# An antibody on the strands and loops of a DUF2283 protein

The surface covered by this antibody Fv was a stretch of beta strands and the loops beside them, where acidic side chains lay among methionines, valines and a phenylalanine. It belonged to a DUF2283 domain-containing protein from Chloroflexota. All the structures and changes in binding described here came from computation, and none from experiment.

Target sequence: MEQVKVYYDPVGNSLTVWFGEPTREDVSTMVTDDLVVMKDKEGRVIGVEKLFFAAQPGTLRVQFETLTSALDALTK

Starting antibody: VH: EVQLVESGGGLVQPDGSLRLSCAVSGYNDISRFIMNWIRQTPGKGLEWVASVVKRGFTFYNPSVKGRITISRDGSKNTFYLQMNSLRAEDTAVYYCAKLTPLGGSFPFDVWGQGTLVTVSS VL: DIQLTQSPSSLSASVGDRVTITCRASKSLTDDGNNKLNWYQQKPGRAPKLLIYAGSYLQSGVPSRFSGSGSGTHFTLTISSLQPEDFATYYCQQHDKGKSTFGQGTKVEIK

Computed backbone of the complex, before any changes:
Amino acid sequence: MEQVKVYYDPVGNSLTVWFGEPTREDVSTMVTDDLVVMKDKEGRVIGVEKLFFAAQPGTLRVQFETLTSALDALTK
Amino acid sequence: EVQLVESGGGLVQPDGSLRLSCAVSGYNDISRFIMNWIRQTPGKGLEWVASVVKRGFTFYNPSVKGRITISRDGSKNTFYLQMNSLRAEDTAVYYCAKLTPLGGSFPFDVWGQGTLVTVSS
Amino acid sequence: DIQLTQSPSSLSASVGDRVTITCRASKSLTDDGNNKLNWYQQKPGRAPKLLIYAGSYLQSGVPSRFSGSGSGTHFTLTISSLQPEDFATYYCQQHDKGKSTFGQGTKVEIK
């Protein structure tokens, strides 16, 4: 069950992307003035949070695309 | 609606300490707020002092580095400004203010009434 | 650090006059068409009040005689017909990654 969770916080003005379960978070570190990285106890990155992120209601769009290889197109 | 009330200002001697409070009403989870202290003097206008954001990360004006700490206490629904080693130039009205995204910018849309800090000889 | 410089520092005007105040930034405040510059009005003894956000949008409850314009490093606040209640000090402000700066203010006085 592979899942990427995207949370927008309109009160705290942040966008969070989780690559693993948020309950596994061990530490979070601000790596730039507006970017936080969340890691589990094994040091794996399980999420990122972009601070000072704002969108008008109903204007946030998330686009998911899978890039294809030219070789994949040639084989079948 | 969100309301902010500052307290804790007053007269303090040079090199003294003071803690200002910003009580929040109208919302229960202040850990989500982007809260700021802004000060004002007659000669220098408005000067941003400090911010606290989600997860408790903080930002400070270089002019106050090492002397001032912003913090919050969610159980009391209150933000604080701890000021140490106070100097005459710290004499100002101190406002707490909420930073809110509007139209792709981040203005201060809610302000407290201000609290006066006087550092005197 | 982004510096904001307002012009003029003060002005005298009469009721009914058109007033223009400028704010210049040391760095562009426009990102993806969003102007990250805000304007405030402050009367003596009171907290600042938000007038204009994002360069040109009127905050709720602000009279339409107030308008904002500009982009990049140059922004203006215009009062089309000055009223007695508009005699105040006006500030521009920007925010960038947790840090905010204000212009030095423009005092609008009765002539």

Residues are numbered sequentially along each chain, without a standard antibody scheme. Those marked heavy or light belong to the antibody, and all others to the target. Each mutant was built on the running best and compared with it.

## The heavy CDR1 loop and its neighbours

The first mutant put histidine in place of heavy Ile34 and arginine in place of light Lys99, and was predicted to be helpful. The isoleucine had rested against Asn13 and Phe52. Histidine kept that fit, reached Gly12 and hydrogen-bonded to its backbone, while heavy Arg32 lost its own backbone bond there. The lysine had only grazed Asp33, whereas the longer arginine formed a salt bridge with it. Either new polar contact could explain the gain, and both swaps entered the running best.

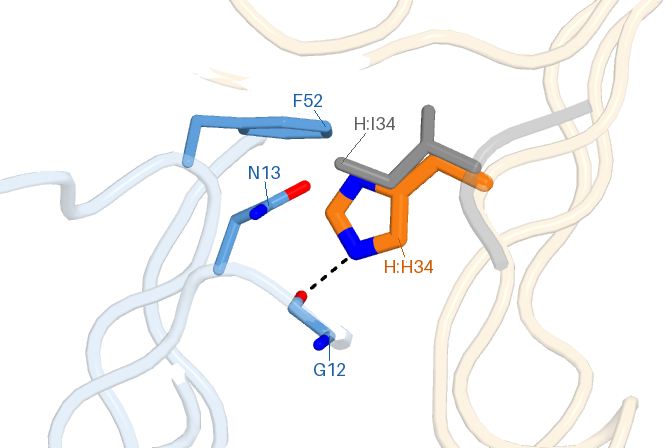
Histidine in place of heavy Ile34 beside Gly12, Asn13 and Phe52, with the old side chain gray, the new one orange and target residues blue. The close-ups each come from a single predicted structure, whose polar contacts are dashed; a bond that most other predictions lack is treated as absent in the text.

Serine in place of heavy Arg32, with glutamine in place of heavy His34, was predicted to be harmless but no improvement. Serine traded the salt bridge to Asp9 for a hydrogen bond and stayed against Val11. Glutamine bonded to Asn13 instead of Gly12 and still met Phe52. Neutral polar groups apparently sufficed here, but the running best stayed as it was.

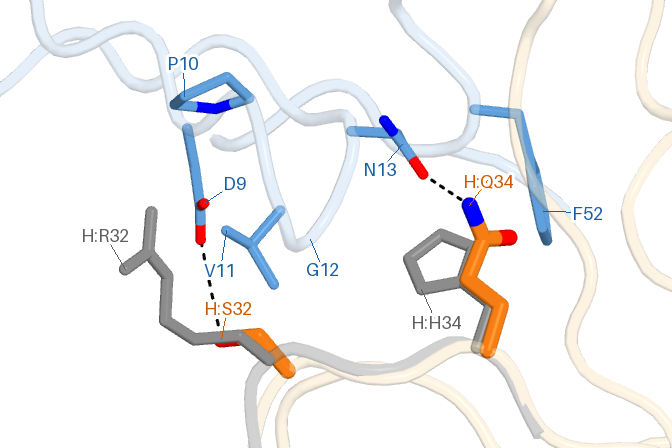
Serine in place of heavy Arg32 and glutamine in place of heavy His34, near Asp9, Val11, Gly12, Asn13 and Phe52.

Next came glutamine in place of heavy Tyr27 and phenylalanine in place of heavy Leu99, a pair predicted to be neutral and not kept. Glutamine gave up the tyrosine's contact with Val11, and phenylalanine merely brushed Asn13, as leucine had. Heavy Pro101 also came away from Asn13 and Ala54, so these contacts seemed dispensable in this mutant.

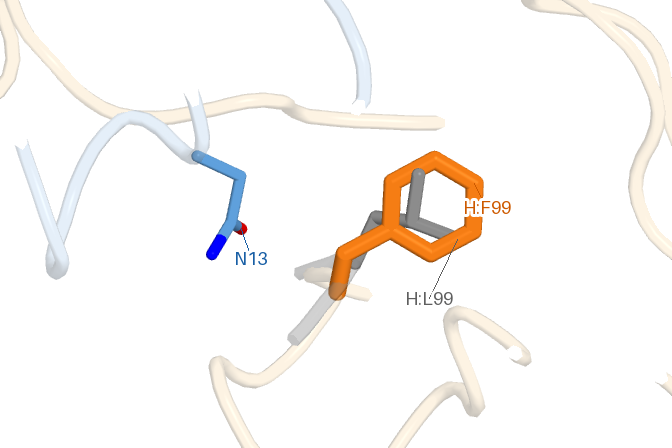
Phenylalanine in place of heavy Leu99, next to Asn13.

## The acidic residues and the surface around Phe52

Tyrosine in place of both heavy Arg55 and heavy Phe59 was predicted to be very harmful. The arginine had formed salt bridges with Glu25 and Glu49 and leaned on Met38, while the phenylalanine had covered Met30, Asp33 and Phe52. The mutant could not be placed reliably on the target, so its contacts were unknown. Removing a positive charge from between glutamates was one plausible cause.

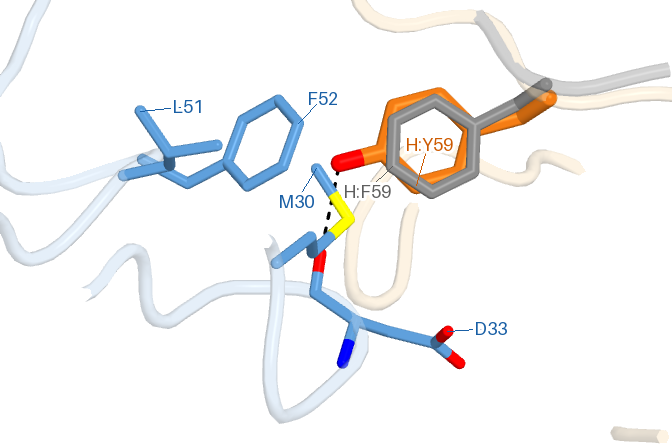
Tyrosine in place of heavy Phe59, with Met30, Asp33, Leu51 and Phe52.

A mutant with tyrosine in place of heavy Phe33 and glutamine in place of heavy Arg55 was predicted to be harmful. The new ring met Val11 just as the old one had. Glutamine hydrogen-bonded to Glu49 but left Glu25 and Met38, and without a charge it could form no salt bridge. That made it the likelier culprit.

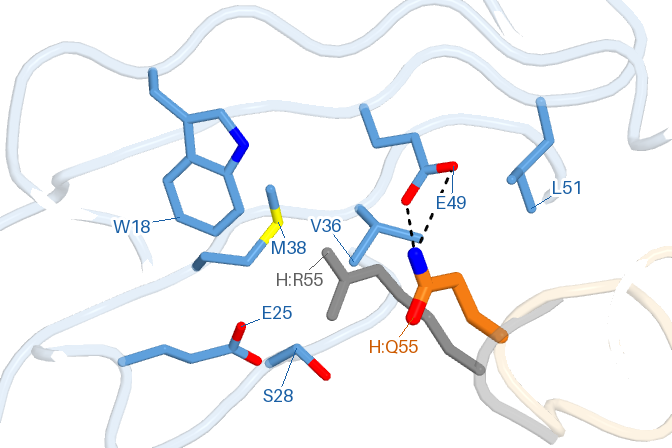
Glutamine in place of heavy Arg55, near Glu25, Met38 and Glu49.

Methionine in place of heavy Phe33 and leucine in place of heavy Phe59 were together predicted to be harmful. Methionine had no lasting hold on Val11, and leucine lost Phe52 and only skimmed Met30 and Asp33. Heavy Tyr27 also slipped off Val11, and heavy His34 lay less snugly against Gly12. Greasy side chains seemingly could not replace the breadth of the rings.

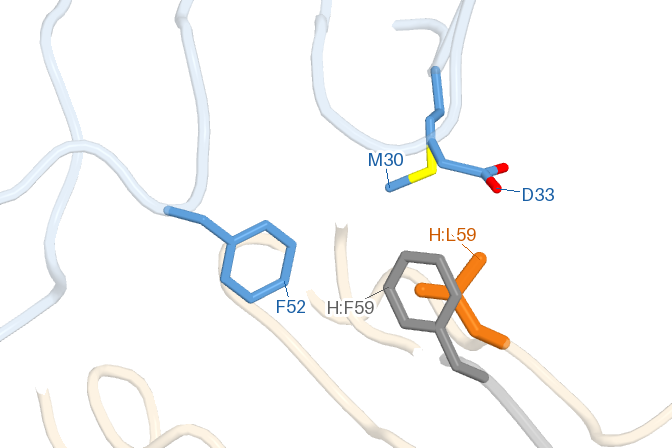
Leucine in place of heavy Phe59, facing Met30, Asp33 and Phe52.

The prediction was harmful for phenylalanine in place of heavy Tyr27 combined with tyrosine in place of heavy Phe106. The ring at heavy 27 still touched Val11. Heavy Tyr106 kept Asn13 and Phe52 and bonded to the Phe52 backbone, but lost Ala54. Light Lys97 even gained a salt bridge with Asp34, so the contacts gave no clear reason for the decline.

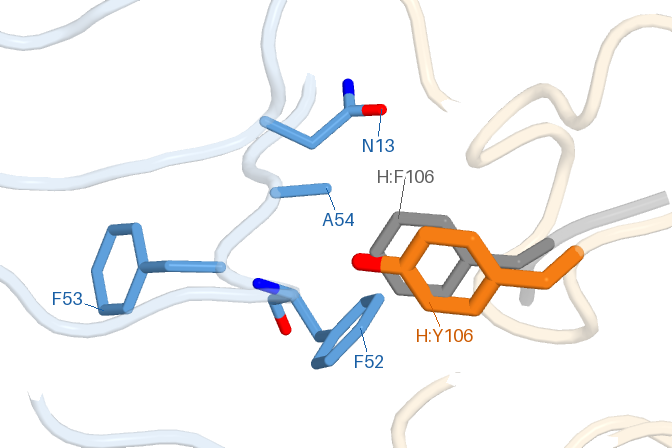
Tyrosine in place of heavy Phe106, beside Asn13, Phe52 and Ala54.

Putting tyrosine in place of heavy Leu99 and isoleucine in place of light Lys97 was predicted to be harmful. Tyrosine sat more firmly against Asn13 than leucine had, and isoleucine touched Asp33, Asp34 and Phe52, just like the lysine. With coverage preserved, the cost may have come from removing a positive charge beside the aspartates.

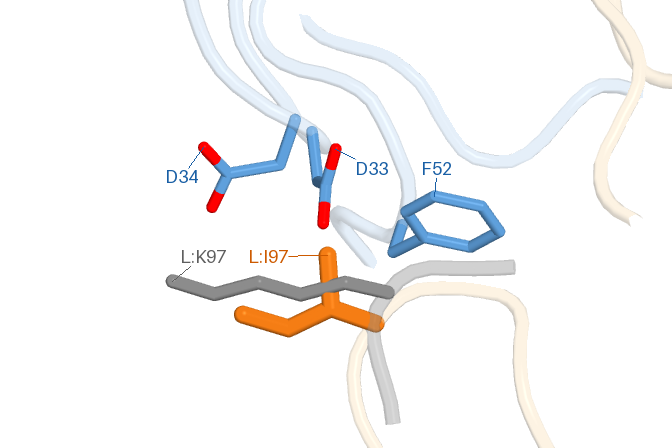
Isoleucine in place of light Lys97, near Asp33, Asp34 and Phe52.

## The heavy CDR2 and CDR3 loops

Lysine in place of heavy Val53, alongside tyrosine in place of heavy Lys54, was predicted to be severely harmful. The valine had lain against Phe52. The original lysine had paired with Asp9 and Glu49, bonded to Ser14 and rested on Gly12. No trustworthy arrangement emerged for the mutant. Moving the charge along by one residue probably both deserted the acids and crowded a nonpolar spot with a charged group.

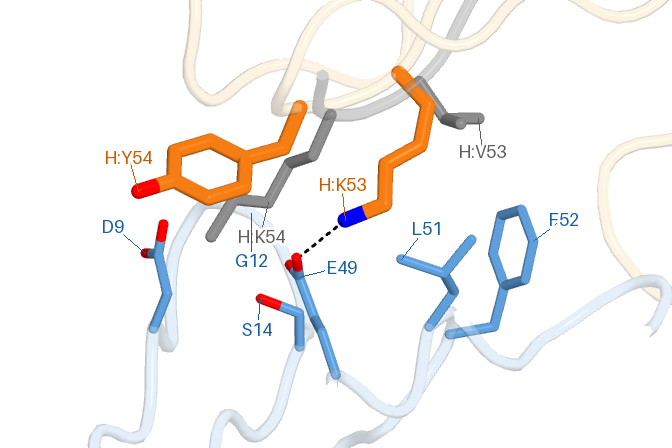
Lysine in place of heavy Val53 and tyrosine in place of heavy Lys54, with Asp9, Ser14, Glu49 and Phe52.

Another mutant carried tyrosine in place of heavy Phe57 and leucine in place of heavy Phe59, and was predicted to be harmful. Tyrosine kept Met30 and Val36, lost Thr29 and added hydrogen bonding to Ser28. Leucine again left Phe52 and scarcely reached Met30 and Asp33. Although heavy Leu99 picked up Phe52, the repeated retreat suggested that heavy 59 needed its ring.

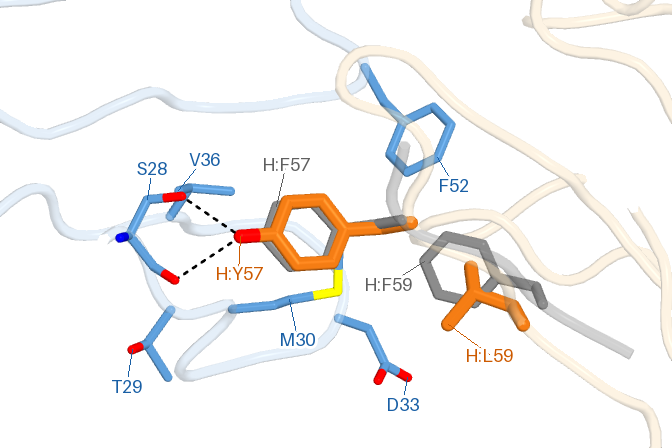
Tyrosine in place of heavy Phe57 and leucine in place of heavy Phe59, against Ser28, Met30, Asp33, Val36 and Phe52.

Tyrosine in place of heavy Phe106, now paired with isoleucine in place of light Leu29, was predicted to be harmful. Neither residue at light 29 engaged the target. The tyrosine bonded to the Phe52 backbone again but lost Asn13 and Ala54, and heavy His34 loosened against Gly12. Both mutants with this tyrosine had fared worse, hinting that its hydroxyl disturbed the ring's fit.

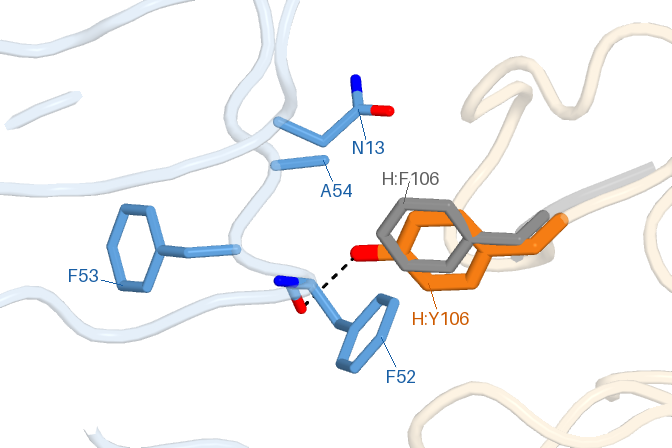
Tyrosine in place of heavy Phe106, with Asn13, Phe52 and Ala54 around it.

With phenylalanine in place of heavy Arg55 and histidine in place of heavy Phe106, the predicted effect was very harmful. The swaps removed the partner of Glu25 and Glu49 and put a smaller, more polar ring where phenylalanine had met Asn13, Phe52 and Ala54. The modelled complex was too uncertain to read, as in the earlier mutant with a ring at heavy 55.

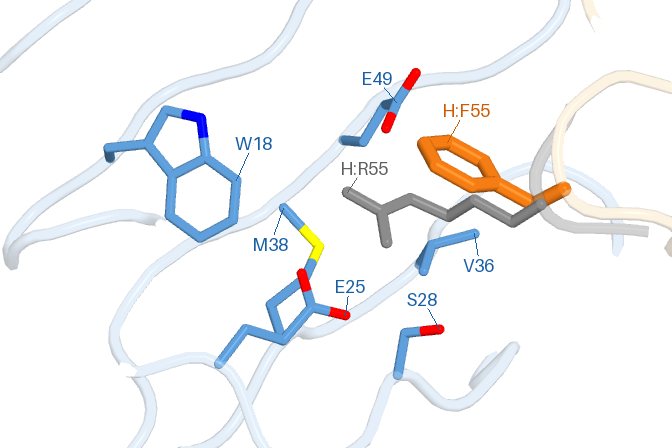
Phenylalanine in place of heavy Arg55, near Glu25, Met38 and Glu49.

Arginine in place of both heavy Lys54 and heavy Phe57 was predicted to be strongly harmful. Heavy Arg54 kept the salt bridges to Asp9 and Glu49 but lost Ser14 and Gly12. Heavy Arg57 bonded to Ser28, left Thr29 and lay over Met30 and Val36, while heavy Arg32 regained its Gly12 backbone bond. The contacts hardly explained so large a drop, though a bulkier group at heavy 54 or a charge over nonpolar residues could have contributed.

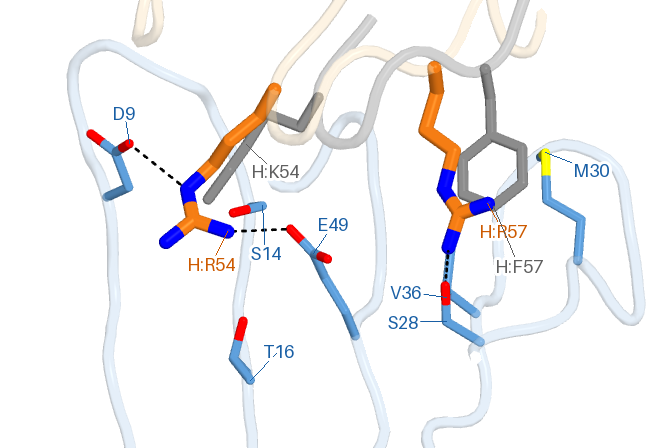
Arginine in place of heavy Lys54 and heavy Phe57, with Asp9, Ser14, Ser28, Met30, Val36 and Glu49.

Serine in place of heavy Phe59 and phenylalanine in place of heavy Gly103 made a mutant predicted to be harmful. The small serine abandoned Met30, Asp33 and Phe52, and heavy Lys54 came off Gly12. The new ring settled against Gln56, which glycine had only grazed, and heavy Leu99 reached Phe52. Those additions apparently could not repay the lost coverage.

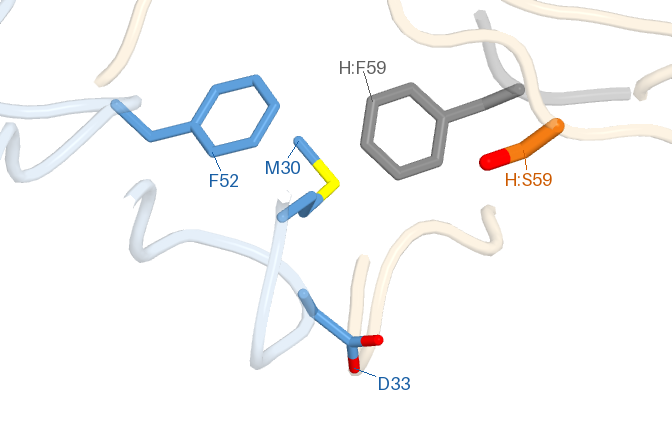
Serine in place of heavy Phe59, opposite Met30, Asp33 and Phe52.

## The Val11 loop and the neighbouring strands

Glycine in place of heavy Tyr27, together with glutamate in place of heavy Arg32, was predicted to be harmful. Both positions lost their contact with Val11, and glutamate brought a negative charge close to Asp9, where there had been a salt bridge. Since earlier mutants had tolerated losing the tyrosine or the salt bridge, repulsion seemed the better explanation.

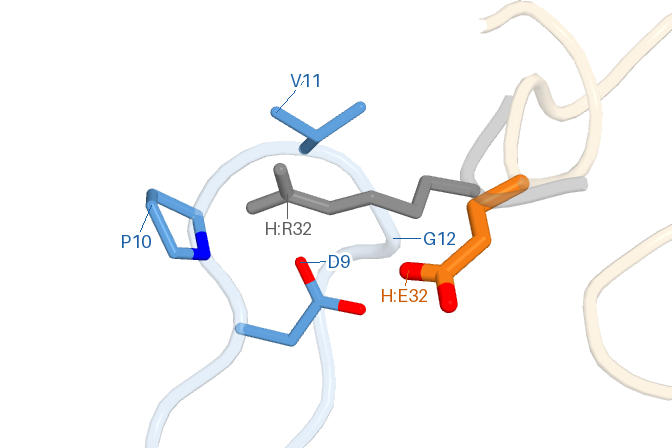
Glutamate in place of heavy Arg32, near Asp9, Val11 and Gly12.

The combination of histidine in place of heavy Tyr27 and glycine in place of light Lys97 was predicted to be harmful. Histidine made no consistent contact with Val11. Glycine lost Asp34 and retained only faint contact with Asp33 and Phe52. Like the isoleucine mutant, this one pointed to the value of a positive side chain at light 97.

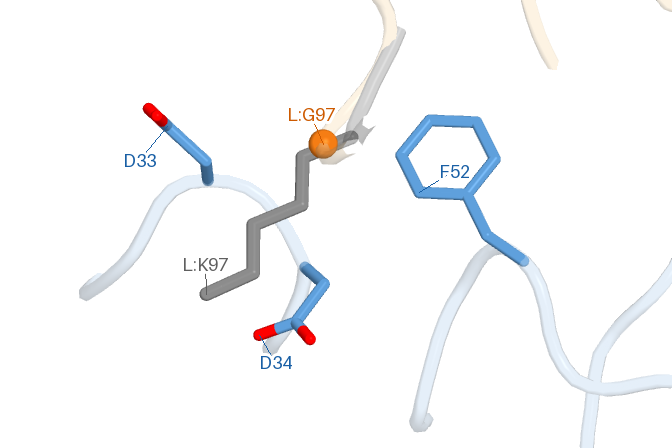
Glycine in place of light Lys97, beside Asp33, Asp34 and Phe52.

Isoleucine in place of heavy Val53 and tryptophan in place of heavy Phe57 were jointly predicted to be helpful. Isoleucine kept Phe52 and extended to Leu51, while tryptophan kept Thr29, Met30 and Val36 and added Ser28. Heavy Arg55 gained a hydrogen bond to Ser28 but let go of Met38 and its Glu49 salt bridge. Heavy Arg32 settled against Asp9, and heavy Tyr27 drifted from Val11. The larger, uncharged side chains probably covered the strands better, and both joined the running best.

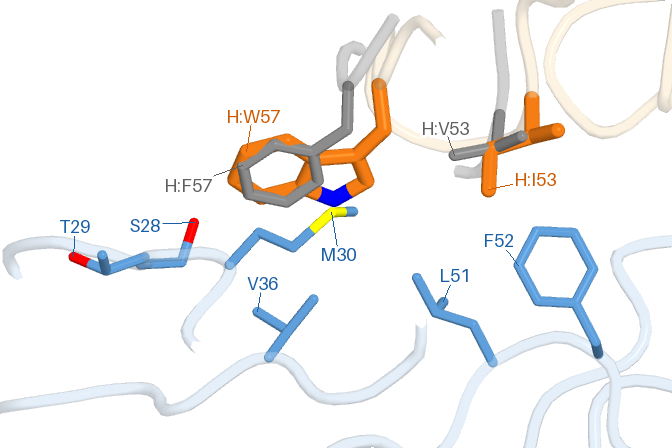
Isoleucine in place of heavy Val53 and tryptophan in place of heavy Phe57, against Ser28, Thr29, Met30, Val36, Leu51 and Phe52.

Tryptophan in place of heavy Tyr27, with glycine in place of heavy Arg32, was predicted to be helpful. The tyrosine had by then only brushed Val11, and tryptophan made no lasting target contact. Glycine gave up the Asp9 salt bridge and just skimmed Val11 and Gly12. Local contacts did not explain the gain, but heavy Arg55 recovered its salt bridge with Glu49, perhaps because the antibody could settle differently. Both swaps were kept.

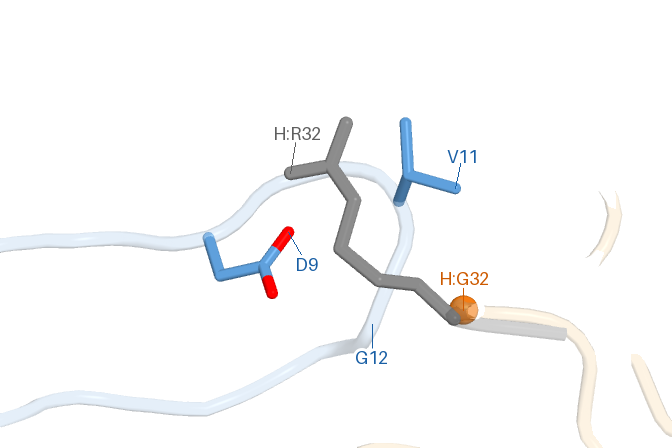
Glycine in place of heavy Arg32, near Asp9, Val11 and Gly12.

## The whole interface

That last mutant was the best overall, with a confidently modelled interface and predicted binding far better than at the start. It carried heavy Trp27, Gly32, His34, Ile53 and Trp57, plus light Arg99.

Final antibody: VH: EVQLVESGGGLVQPDGSLRLSCAVSGWNDISGFHMNWIRQTPGKGLEWVASVIKRGWTFYNPSVKGRITISRDGSKNTFYLQMNSLRAEDTAVYYCAKLTPLGGSFPFDVWGQGTLVTVSS VL: DIQLTQSPSSLSASVGDRVTITCRASKSLTDDGNNKLNWYQQKPGRAPKLLIYAGSYLQSGVPSRFSGSGSGTHFTLTISSLQPEDFATYYCQQHDKGRSTFGQGTKVEIK

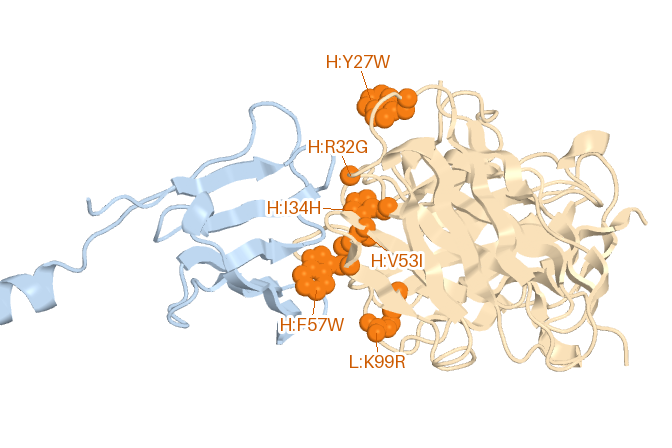
The final complex, with the target pale blue, the antibody pale orange and side chains that differ from the start as orange spheres.

Because the swaps came in pairs, single positions could be judged only by inference. The predictions favored positive charges facing the target's acids: heavy Lys54 at Asp9 and Glu49, heavy Arg55 at Glu25 and Glu49, and light Lys97 and Arg99 along Asp33 and Asp34.

They also favored broad nonpolar coverage, with tryptophan at heavy 57 over Met30 and Val36, and isoleucine at heavy 53 and phenylalanines at heavy 59 and 106 around Phe52. Heavy 34 suited a hydrogen-bonding side chain, and its histidine ended up bonded to Asn13. Heavy 27 and 32 needed no firm grip on Val11.

The predictions argued against replacing heavy Lys54, even with arginine, or removing the charge at heavy 55 or light 97. Also best avoided were a smaller side chain at heavy 59, a more polar ring at heavy 106, a positive charge at heavy 53 or 57, and an acid facing Asp9.